# A lone arginine, a row of acids and a greasy helix: designing a minibinder for a solute-binding protein

One arginine stands out on this target: it sits just past a helix edged with acidic side chains, so a binder there meets both signs of charge within a short distance. The target is a solute-binding protein family 3/N-terminal domain-containing protein, and the binder is a 94-residue minibinder. Every structure and every verdict on binding described here was computed, and none was measured.

Target sequence: MGFIRGAKVLVAASLLAMGLTACSKQEQSADANLSSIDRIKKNDVVRIGVFTDKPPFGYLDEKGNNQGFDVEIAKHVAKDLLGDEKKVQFVPTEAANRVEYLKSNKVDIIFANFTITPERKEVVDYAKPYLKVALGIVSPKDHQITDLTQLKDKILLVNKGTTADNFFTKNHPEIKLQKYEQNTETFDALKDGRGAALAHDNLLVLAWAKENPNFKVGIPTLGQHDFIAPAVKKGDTALLDWLNKDMDKLTKEGVMQQAYEKTLKPVYGTDISEKELLVE

Starting design: GFDLDELRRNPEAIIDRLMGLNATPADRILGQGIYRSLLIRRRIADAREEVREARRAGDREALRAAREYLRRVQQRLRDHVAKSRRRYLRVLAQ

Computed backbone of the complex, before any changes:
């Protein structure tokens, strides 16, 4: 691959400014009669929806590799299912498309901070949870939000399709929401002054605030603690049963602790203990 | 790979190939770069609509704010493109 071919690819990348046109959608072949496990084994790849912009859980590193706590666990799942951790296709996923990606068979499994809620259990199937979470709120240091009453008639920023989006939409109509599809967009909006605060999973806003010292998490835990779990398409009982057994196996083998030490401990080790994050 | 015409016609298919099973790290950087560019462009379109809405309302303060936001998002796209190119070149050189 010579310099001229590299330059052609770079020119194509520079043409990211060309914008999206309304092209005809490529139709996907559906293997609707195969079980998901049979389809995965036939294709010799498992497709796993992950975040690519939410360190330390799911992100693309400087070398172009998928990294993070969710990604580490997903690699072990692929190894157990197909014999090789490399037999995984990581599918970039936004919070708002997790359900649709499962329903349309774009992915086989979601490993993307997918908090269990009653509403979500009606449309996806969750396997064993692996992480504890709550909502948190981050705001500028010089205009801290430490109580929800301070948000009356103000704009609260949320990442669309998250638990924070749903919670405030349902329970706090007095607070104006501005919703952003991508996680990075939501935090950029906070830095741009587009809202008084940002609500998200507390672990994400805590990690972000460490890198953004003009901001502080004034509400580090809002409401009850919840659980994050992997999810599969509703009614996919064969894959769900297999995944539940595999999550139990990985927990007993210390894989969750190993993933924590590699990805979460460098971020939270002085502030939040392993016991506060992991599920037994 | 792909050529410019294919990228223009169906960028989602190109992203899927660049993020596929046999993708190199350089491929993933390029695919993520294209994906994020498309998302930022959607945000630019939304920001342009905010400017149009503020102008129609005759609200000078809202118009000023919407124009400033549009400029910030446009700059964010330019910065994203430059950063994606640098990361791609760095990974490709390894």
């Amino acid at each position: 691959m010579g310099f001229i071919r590299g330059a052609k690819v770079l020119v194509a990348a520079s043409l990211l400014a060309m914008g999206l046109t309304a092209c005809s959608k490529q139709e996907q072949s559906a293997d609707a009669n195969l079980s998901s496990i049979d389809r995965i084994k036939k294709n010799d790849v498992v497709r796993i929806g992950v975040f690519t912009d939410k360190p330390p859980f799911g992100y693309l590193d400087e070398k172009g590799n998928n990294q993070g706590f969710d990604v580490e666990i997903a690699k072990h799942v692929a190894k157990d299912l197909l014999g090789d951790e490399k037999k995984v296709q990581f599918v970039p996923t936004e919070a708002a498309n997790r359900v649709e990606y499962l329903k349309s068979n774009k992915v086989d499994i979601i490993f993307a901070n997918f908090t269990i809620t009653p509403e979500r259990k009606e449309v996806v199937d969750y396997a064993k949870p692996y992480l504890k979470v709550a909502l948190g709120i981050v705001s500028p240091k010089d205009h801290q939000i430490t109580d929800l009453t301070q948000l009356k008639d103000k704009i609260l920023l949320v990442n669309k399709g998250t638990t924070a989006d749903n919670f405030f939409t349902k329970n706090h109509p007095e607070i104006k929401l501005q919703k952003y599809e991508q996680n990075t967009e939501t935090f950029d909006a906070l830095k741009d002054g587009r809202g008084a605060a940002l609500a998200h999973d507390n672990l994400l806003v805590l990690a972000w605030a460490k890198e953004n010292p003009n901001f502080k998490v004034g509400i580090p835990t809002l409401g009850q603690h919840d659980f994050i779990a992997p999810a599969v398409k509703k009614g996919d009982t064969a894959l769900l049963d297999w995944l539940n057994k595999d999550m139990d196996k990985l927990t007993k083998e210390g894989v969750m602790q190993q993933a924590y030490e590699k990805t979460l401990k460098p971020v939270y080790g002085t502030d939040i203990s392993e016991k506060e994050l992991l599920v037994e | 790979g792909f050529d410019l015409d294919e990228l223009r016609r169906n960028p989602e298919a190109i992203i899927d190939r660049l993020m596929g099973l046999n993708a190199t790290p350089a491929d993933r950087i390029l695919g993520q770069g294209i994906y994020r560019s498309l998302l930022i462009r959607r945000r630019i379109a939304d920001a342009r609509e905010e400017v149009r809405e503020a102008r129609r309302a005759g609200d000078r303060e809202a118009l000023r704010a919407a124009r400033e936001y549009l400029r910030r998002v446009q700059q964010r796209l330019r910065d994203h493109v430059a950063k994606s190119r640098r990361r791609y070149l760095r990974v490709l050189a390894q």

That arginine is the target's R194, and the acids are E185, D188 and D192. Nearby lie a greasy helix, V9 to M18, and a mixed patch around T52, L60, N65, P92 and E94. In the starting design, the binder's helix 3 ran through the middle of the site. Its E50 paired with R194, while R43 on helix 3 and R72 and R76 on helix 4 paired with the acids.

## L21P and R36Y

The first mutant made two swaps. L21, in a loop, packed on the target's K87. R36, on helix 3, packed on T184.

This pair is predicted to be strongly beneficial, and P21 and Y36 were carried into the running best. P21 now packed on V45 and Q89, while Y36 hydrogen-bonded to T52 and packed on D53 and Q182. Tyrosine's mix of ring and hydroxyl probably suits this part-polar patch, though the pose also shifted and the two swaps were not separated.

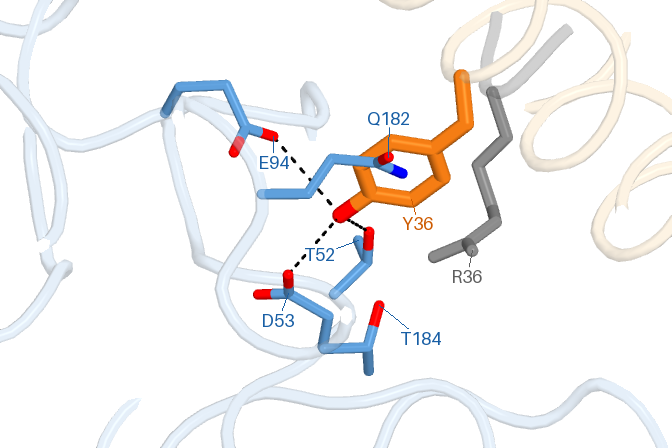
Close-up of R36Y with the target's T52, D53, E94, Q182 and T184; the old side chain is gray, the new one orange and the target residues blue. Here and below, any dashes link polar atoms that lie close in one sampled model; the description keeps to bonds found in a majority of the models.

## D3E, D27K, Y36W and L39I

D3, in a loop, made only slight contact with V9. On helix 3, D27 formed a salt bridge with the target's K8, Y36 held T52, D53 and Q182, and L39 packed on E94.

Predicted binding was greatly reduced, and the running best stayed in place. The model gave no dependable pose, so no new contacts can be read. D27K is one likely liability, since it would set a positive charge near K8, but the four swaps came together and the blame cannot be divided.

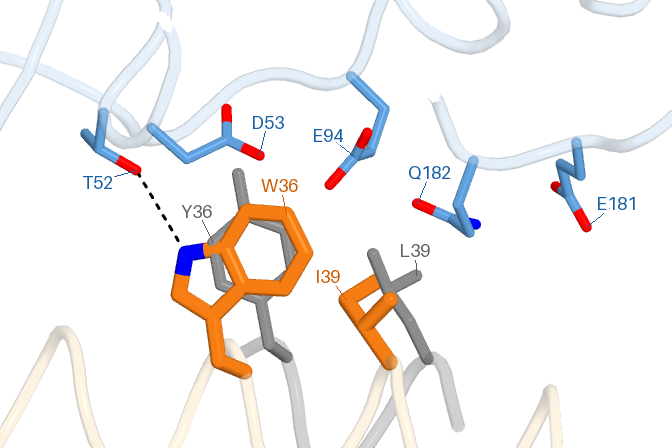
Close-up of Y36W and L39I with the target's T52, D53, E94, E181 and Q182.

## Y35V and I40V

Both residues lie on helix 3. Y35 packed on P92 and E94 and hydrogen-bonded to E94, while I40 only grazed Q182.

The mutant is predicted to be strongly deleterious and was not kept. Its placement on the target was too uncertain to interpret. Valine has no polar group to replace the tyrosine's hydrogen bond to E94, which may have contributed.

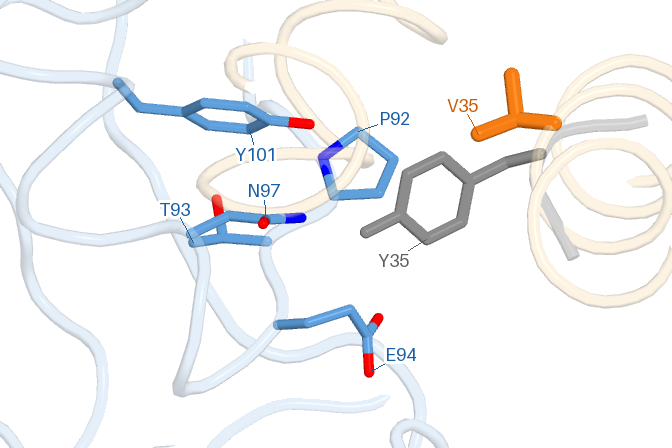
Close-up of Y35V, laid onto the earlier design's pose, with the target's P92, T93, E94, N97 and Y101.

## I40K and R42M

I40 came up again, still only grazing Q182. Its helix 3 neighbor R42 had no steady contact with the target in the running best.

Predicted binding was reduced, so neither swap was kept. K40 did gain a salt bridge with D188, and M42 touched nothing steadily. Elsewhere, D16 lost a backbone hydrogen bond to Q89, Y35 lost P92 and L39 lost E94. The new charge pair may not have paid for those losses.

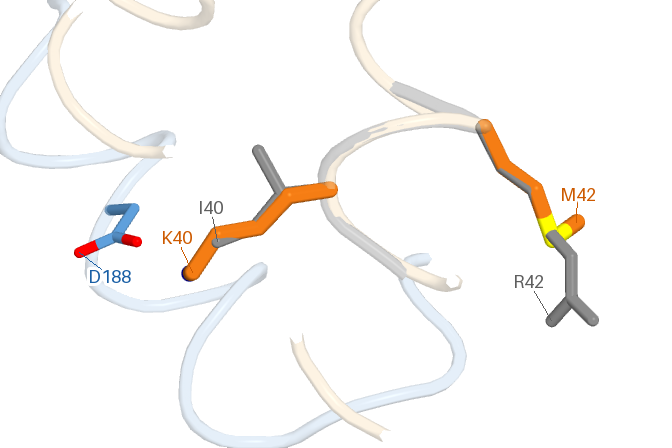
Close-up of I40K and R42M, with the old binder laid onto the new pose, showing the target's D188.

## F2W and S37D

F2, in the loop before helix 1, packed on K8 and V9. S37, on helix 3, packed on L15.

This mutant is predicted to be deleterious, and the running best was unchanged. W2 made only a slight contact with A12, and D37 now lay against L16. The pose shifted, and L4 and L7 lost contacts with the greasy helix. A charged aspartate is probably a poor partner for leucine, though F2W may have done as much harm.

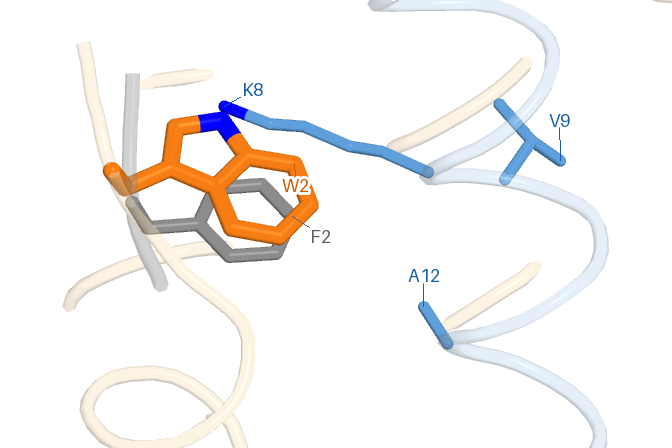
Close-up of F2W with the target's K8, V9 and A12.

## Y35I and R41E

Y35 still packed on P92 and E94 and hydrogen-bonded to E94. R41, also on helix 3, hydrogen-bonded to the backbone of L16.

Predicted binding fell sharply, and both swaps were dropped. Again no pose was reliable enough to show new contacts. Isoleucine, like valine, cannot hydrogen-bond to E94 through its side chain, but R41E changed a charge at the same time, so the cause stays open.

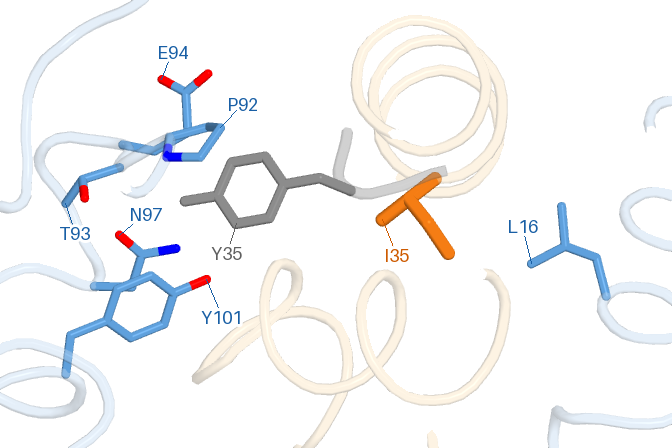
Close-up of Y35I with the target's L16, P92, T93, E94, N97 and Y101.

## R28Q and L30Y

Near the start of helix 3, R28 packed on L60 and hydrogen-bonded to N65 and to the backbone of G64. L30 packed on K8, V11 and A12.

The mutant is predicted to be deleterious and was set aside. Q28 barely reached G64, Y30 had no steady contact, and the shifted pose cost F2 its hold on K8 and V9. Glutamine is shorter than arginine and uncharged, which may explain the loss around G64 and N65.

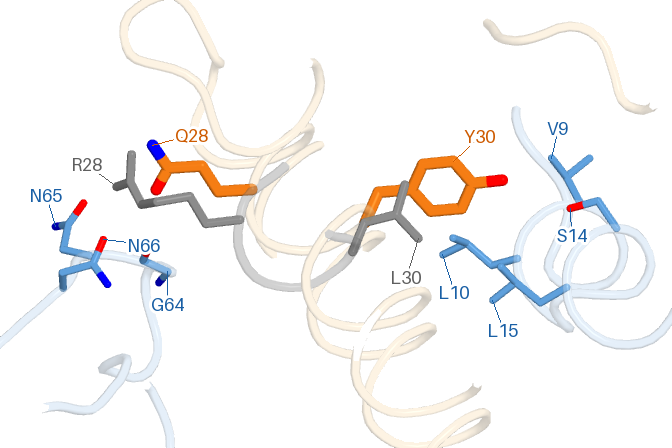
Close-up of L30Y and R28Q with the target's V9, L10, S14, L15, G64, N65 and N66.

## P21V and V81F

P21, the loop residue brought in earlier, packed on V45 and Q89. V81, on helix 4, packed on L15.

Predicted binding was improved, and V21 and F81 joined the running best. V21 packed on V45, K87 and V88, and F81 on L10, A13 and S14. The larger aromatic ring probably covers more of the greasy helix than valine did. The pose also shifted, so neither swap can claim the gain alone.

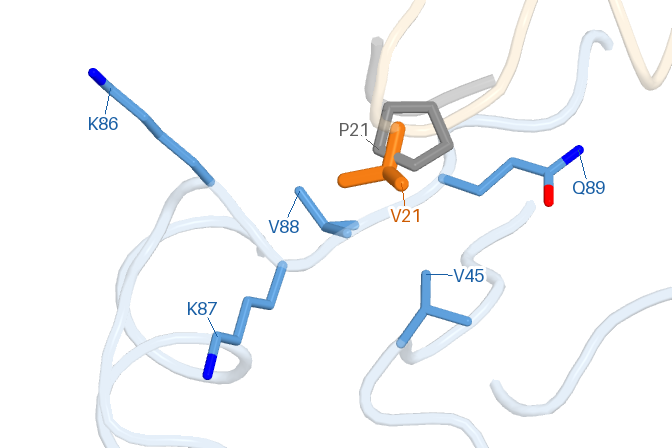
Close-up of P21V with the target's V45, K86, K87, V88 and Q89.

## M19W, Y35R, L39A and D46E

M19, on helix 2, packed on P92. On helix 3, Y35 contacted P92 and E94, L39 packed on E94, E181 and Q182, and D46 had no steady contact.

The set is predicted to be beneficial, and all four swaps were carried forward. W19 spread over T52, L60, N66 and P92, and its backbone hydrogen-bonded to Q89. R35 formed a salt bridge with E94 and a hydrogen bond to T52, A39 packed on E185, and E46 paired with R194. The simplest inference is that charge now met opposite charge at E94 and R194. The pose was a different one, however, and the credit is shared.

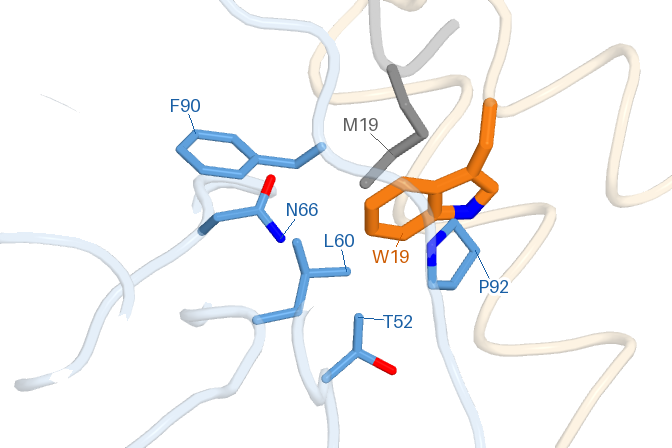
Close-up of M19W with the target's T52, L60, N66, F90 and P92.

## D16Q and Q32R

D16, on helix 2, formed a salt bridge with K106. Q32, on helix 3, packed on L60 and hydrogen-bonded to both the side chain and the backbone of T52.

Predicted binding was reduced, and the running best held. Q16 only brushed Y101 and K106, as expected of a side chain without charge. R32 gained a salt bridge with D53 and a hydrogen bond to T184, yet the pose shifted and W19 lost T52, L60 and N66.

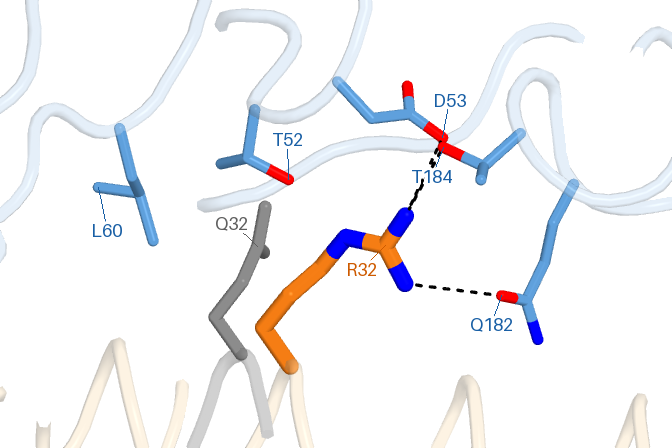
Close-up of Q32R with the target's T52, D53, L60, Q182 and T184.

## L7F, R28Y, R76D and K83Y

L7, on helix 1, and K83, on helix 4, made slight contacts with L16 and E62. R28 held L60, G64 and N65, and R76, on helix 4, formed salt bridges with D188 and D192.

This mutant is predicted to be strongly deleterious, and nothing was kept. F7 packed on M18, Y28 moved to V91 and P92, and Y83 had no steady contact. W19 again lost T52, L60 and N66. D76 now sat near D192, where two negative charges should repel, a likely part of the damage.

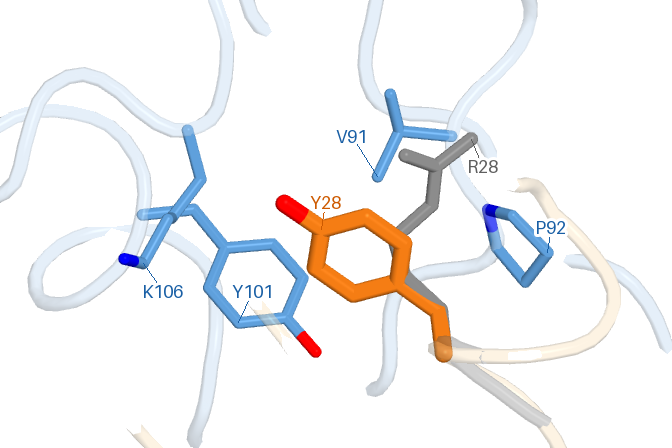
Close-up of R28Y, with the old binder laid onto the new pose, showing the target's V91, P92, Y101 and K106.

## W19M and A39Y

W19 packed on T52, L60, N66 and P92, with its backbone bonded to Q89. A39 packed on E185.

Predicted binding was greatly reduced, and W19 and A39 stayed in the running best. M19 kept only P92, while Y39 still packed on E185. Methionine is smaller than tryptophan and probably cannot cover the same patch. The pose shifted too, with D16 losing K106 and R28 losing N65, so A39Y may share the blame.

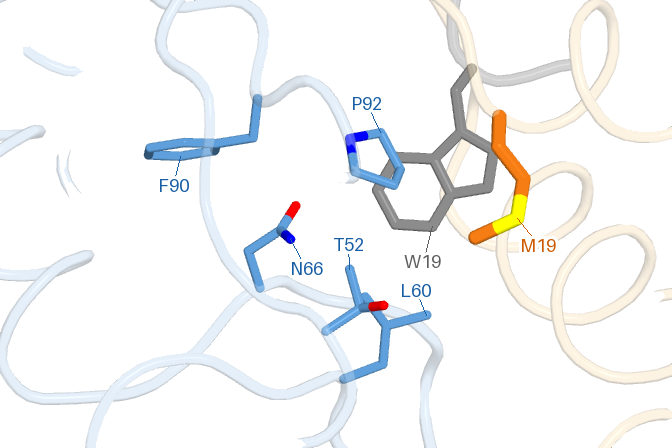
Close-up of W19M with the target's T52, L60, N66, F90 and P92.

## G1V, R41L, R43V and Y69W

G1, at the start of the chain, grazed L20 and C23, and R41 had no steady contact. R43, on helix 3, packed on Y180 and paired with E185. Y69, on helix 4, packed on D192 and R194.

The mutant is predicted to be strongly deleterious, leaving the running best as it was. No trustworthy pose emerged. Valine at 43 cannot form a salt bridge with E185, a plausible contributor among four untested alone.

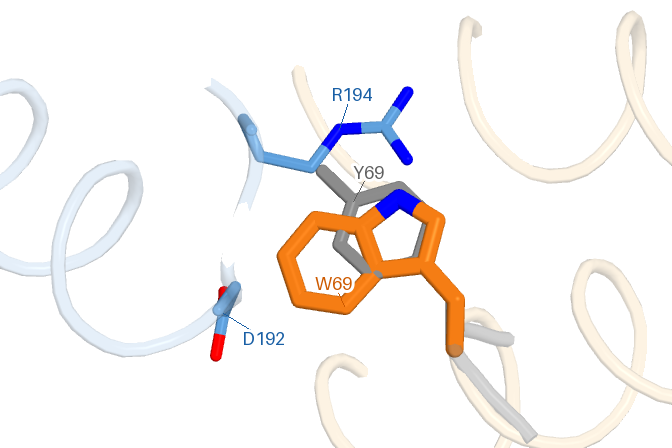
Close-up of Y69W, laid onto the earlier design's pose, with the target's D192 and R194.

## L4Y and E46D

L4, on helix 1, lightly touched V9, A13 and L16. E46, on helix 3, formed a salt bridge with R194.

The pair is predicted to be neutral, and the running best was retained. Y4 packed on A12, while D46 had no steady contact, perhaps because aspartate is shorter than glutamate. The contacts don't show why losing that salt bridge cost so little.

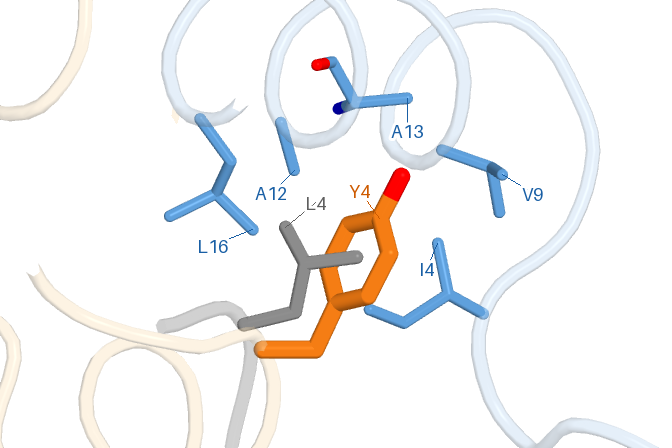
Close-up of L4Y with the target's I4, V9, A12, A13 and L16.

## W19T, R43Y, R76Y and L92M

W19 covered T52, L60, N66 and P92. R43 paired with E185, R76 paired with D188 and D192, and L92, on helix 4, had no steady contact.

Predicted binding dropped heavily, and all four swaps were discarded. The model could not settle on a pose. Two arginines facing acids became uncharged tyrosines, a likely cost, though threonine at 19 also gave up a large aromatic surface.

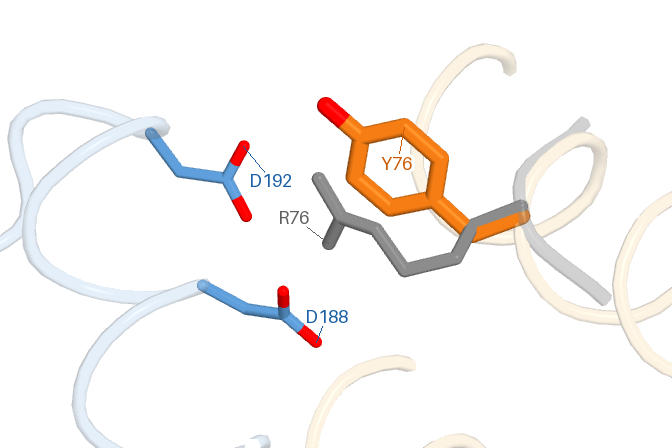
Close-up of R76Y, laid onto the earlier design's pose, with the target's D188 and D192.

## A39L, R41I, E46Y and L89I

A39 packed on E185, R41 had no steady contact, and E46 paired with R194. L89, on helix 4, packed on M18.

The mutant is predicted to be deleterious and was not adopted. L39 moved to Q182, while I41, Y46 and I89 had no steady contacts. The pose shifted, and R35 lost its backbone hydrogen bond to Q182. Tyrosine cannot replace glutamate's salt bridge with R194, but E46D lost it too without a predicted penalty, so the cause probably lies partly elsewhere.

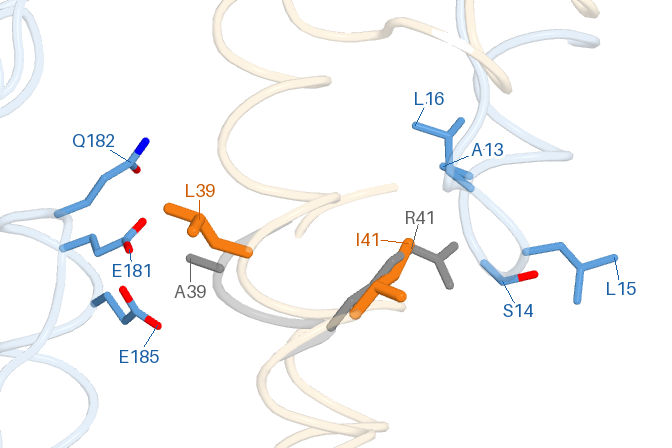
Close-up of R41I and A39L with the target's A13, S14, L15, L16, E181, Q182 and E185.

## The design that came out ahead

The best design overall was the mutant that brought in W19, R35, A39 and E46, on top of Y36, V21 and F81. Its predicted binding is far better than that of the starting design.

Final design: GFDLDELRRNPEAIIDRLWGVNATPADRILGQGIRYSLAIRRRIAEAREEVREARRAGDREALRAAREYLRRVQQRLRDHFAKSRRRYLRVLAQ

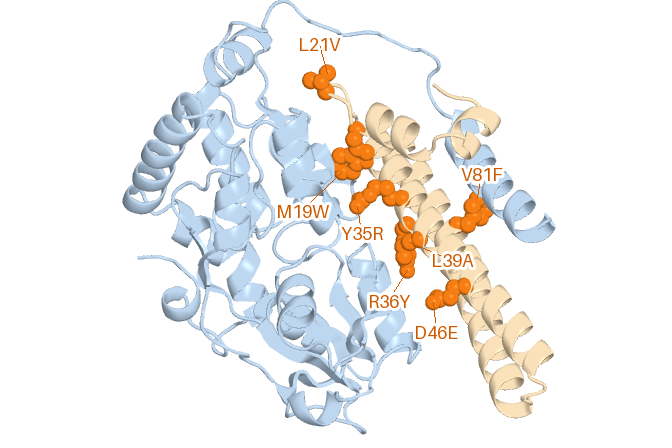
The whole final complex, with the target pale blue, the binder pale orange and the side chains that differ from the start shown as orange spheres.

## What this target wants from a binder

The predictions favor a large aromatic at 19, where tryptophan covers T52, L60, N66 and P92; both mutants that replaced it fared much worse, though always alongside other swaps. Close by, they favor arginine at 28 for G64 and N65, glutamine at 32 for T52, and tyrosine at 36 for the polar patch. Position 35 needs a side chain that can engage E94: tyrosine and arginine both did, while the mutants with valine or isoleucine did badly.

Against E185, D188 and D192, the predictions favor arginines at 43, 72 and 76. Aspartate at 76 invites repulsion, and uncharged replacements at 43 and 76 appeared only in poor mutants. R72 was never varied, so its value rests on its contacts alone. R194 calls for an acid, supplied by E46 and E50, though position 46 looks forgiving. An acid at 16 suits K106.

The greasy helix favors hydrophobic side chains at 30, 81 and 89, with phenylalanine at 81 part of an improvement. A charge at 37, beside those leucines, looks unwise. Above all, a new salt bridge is no guarantee: K40 and R32 each gained one in mutants predicted to bind less well, so a gain should be weighed against the contacts lost around it.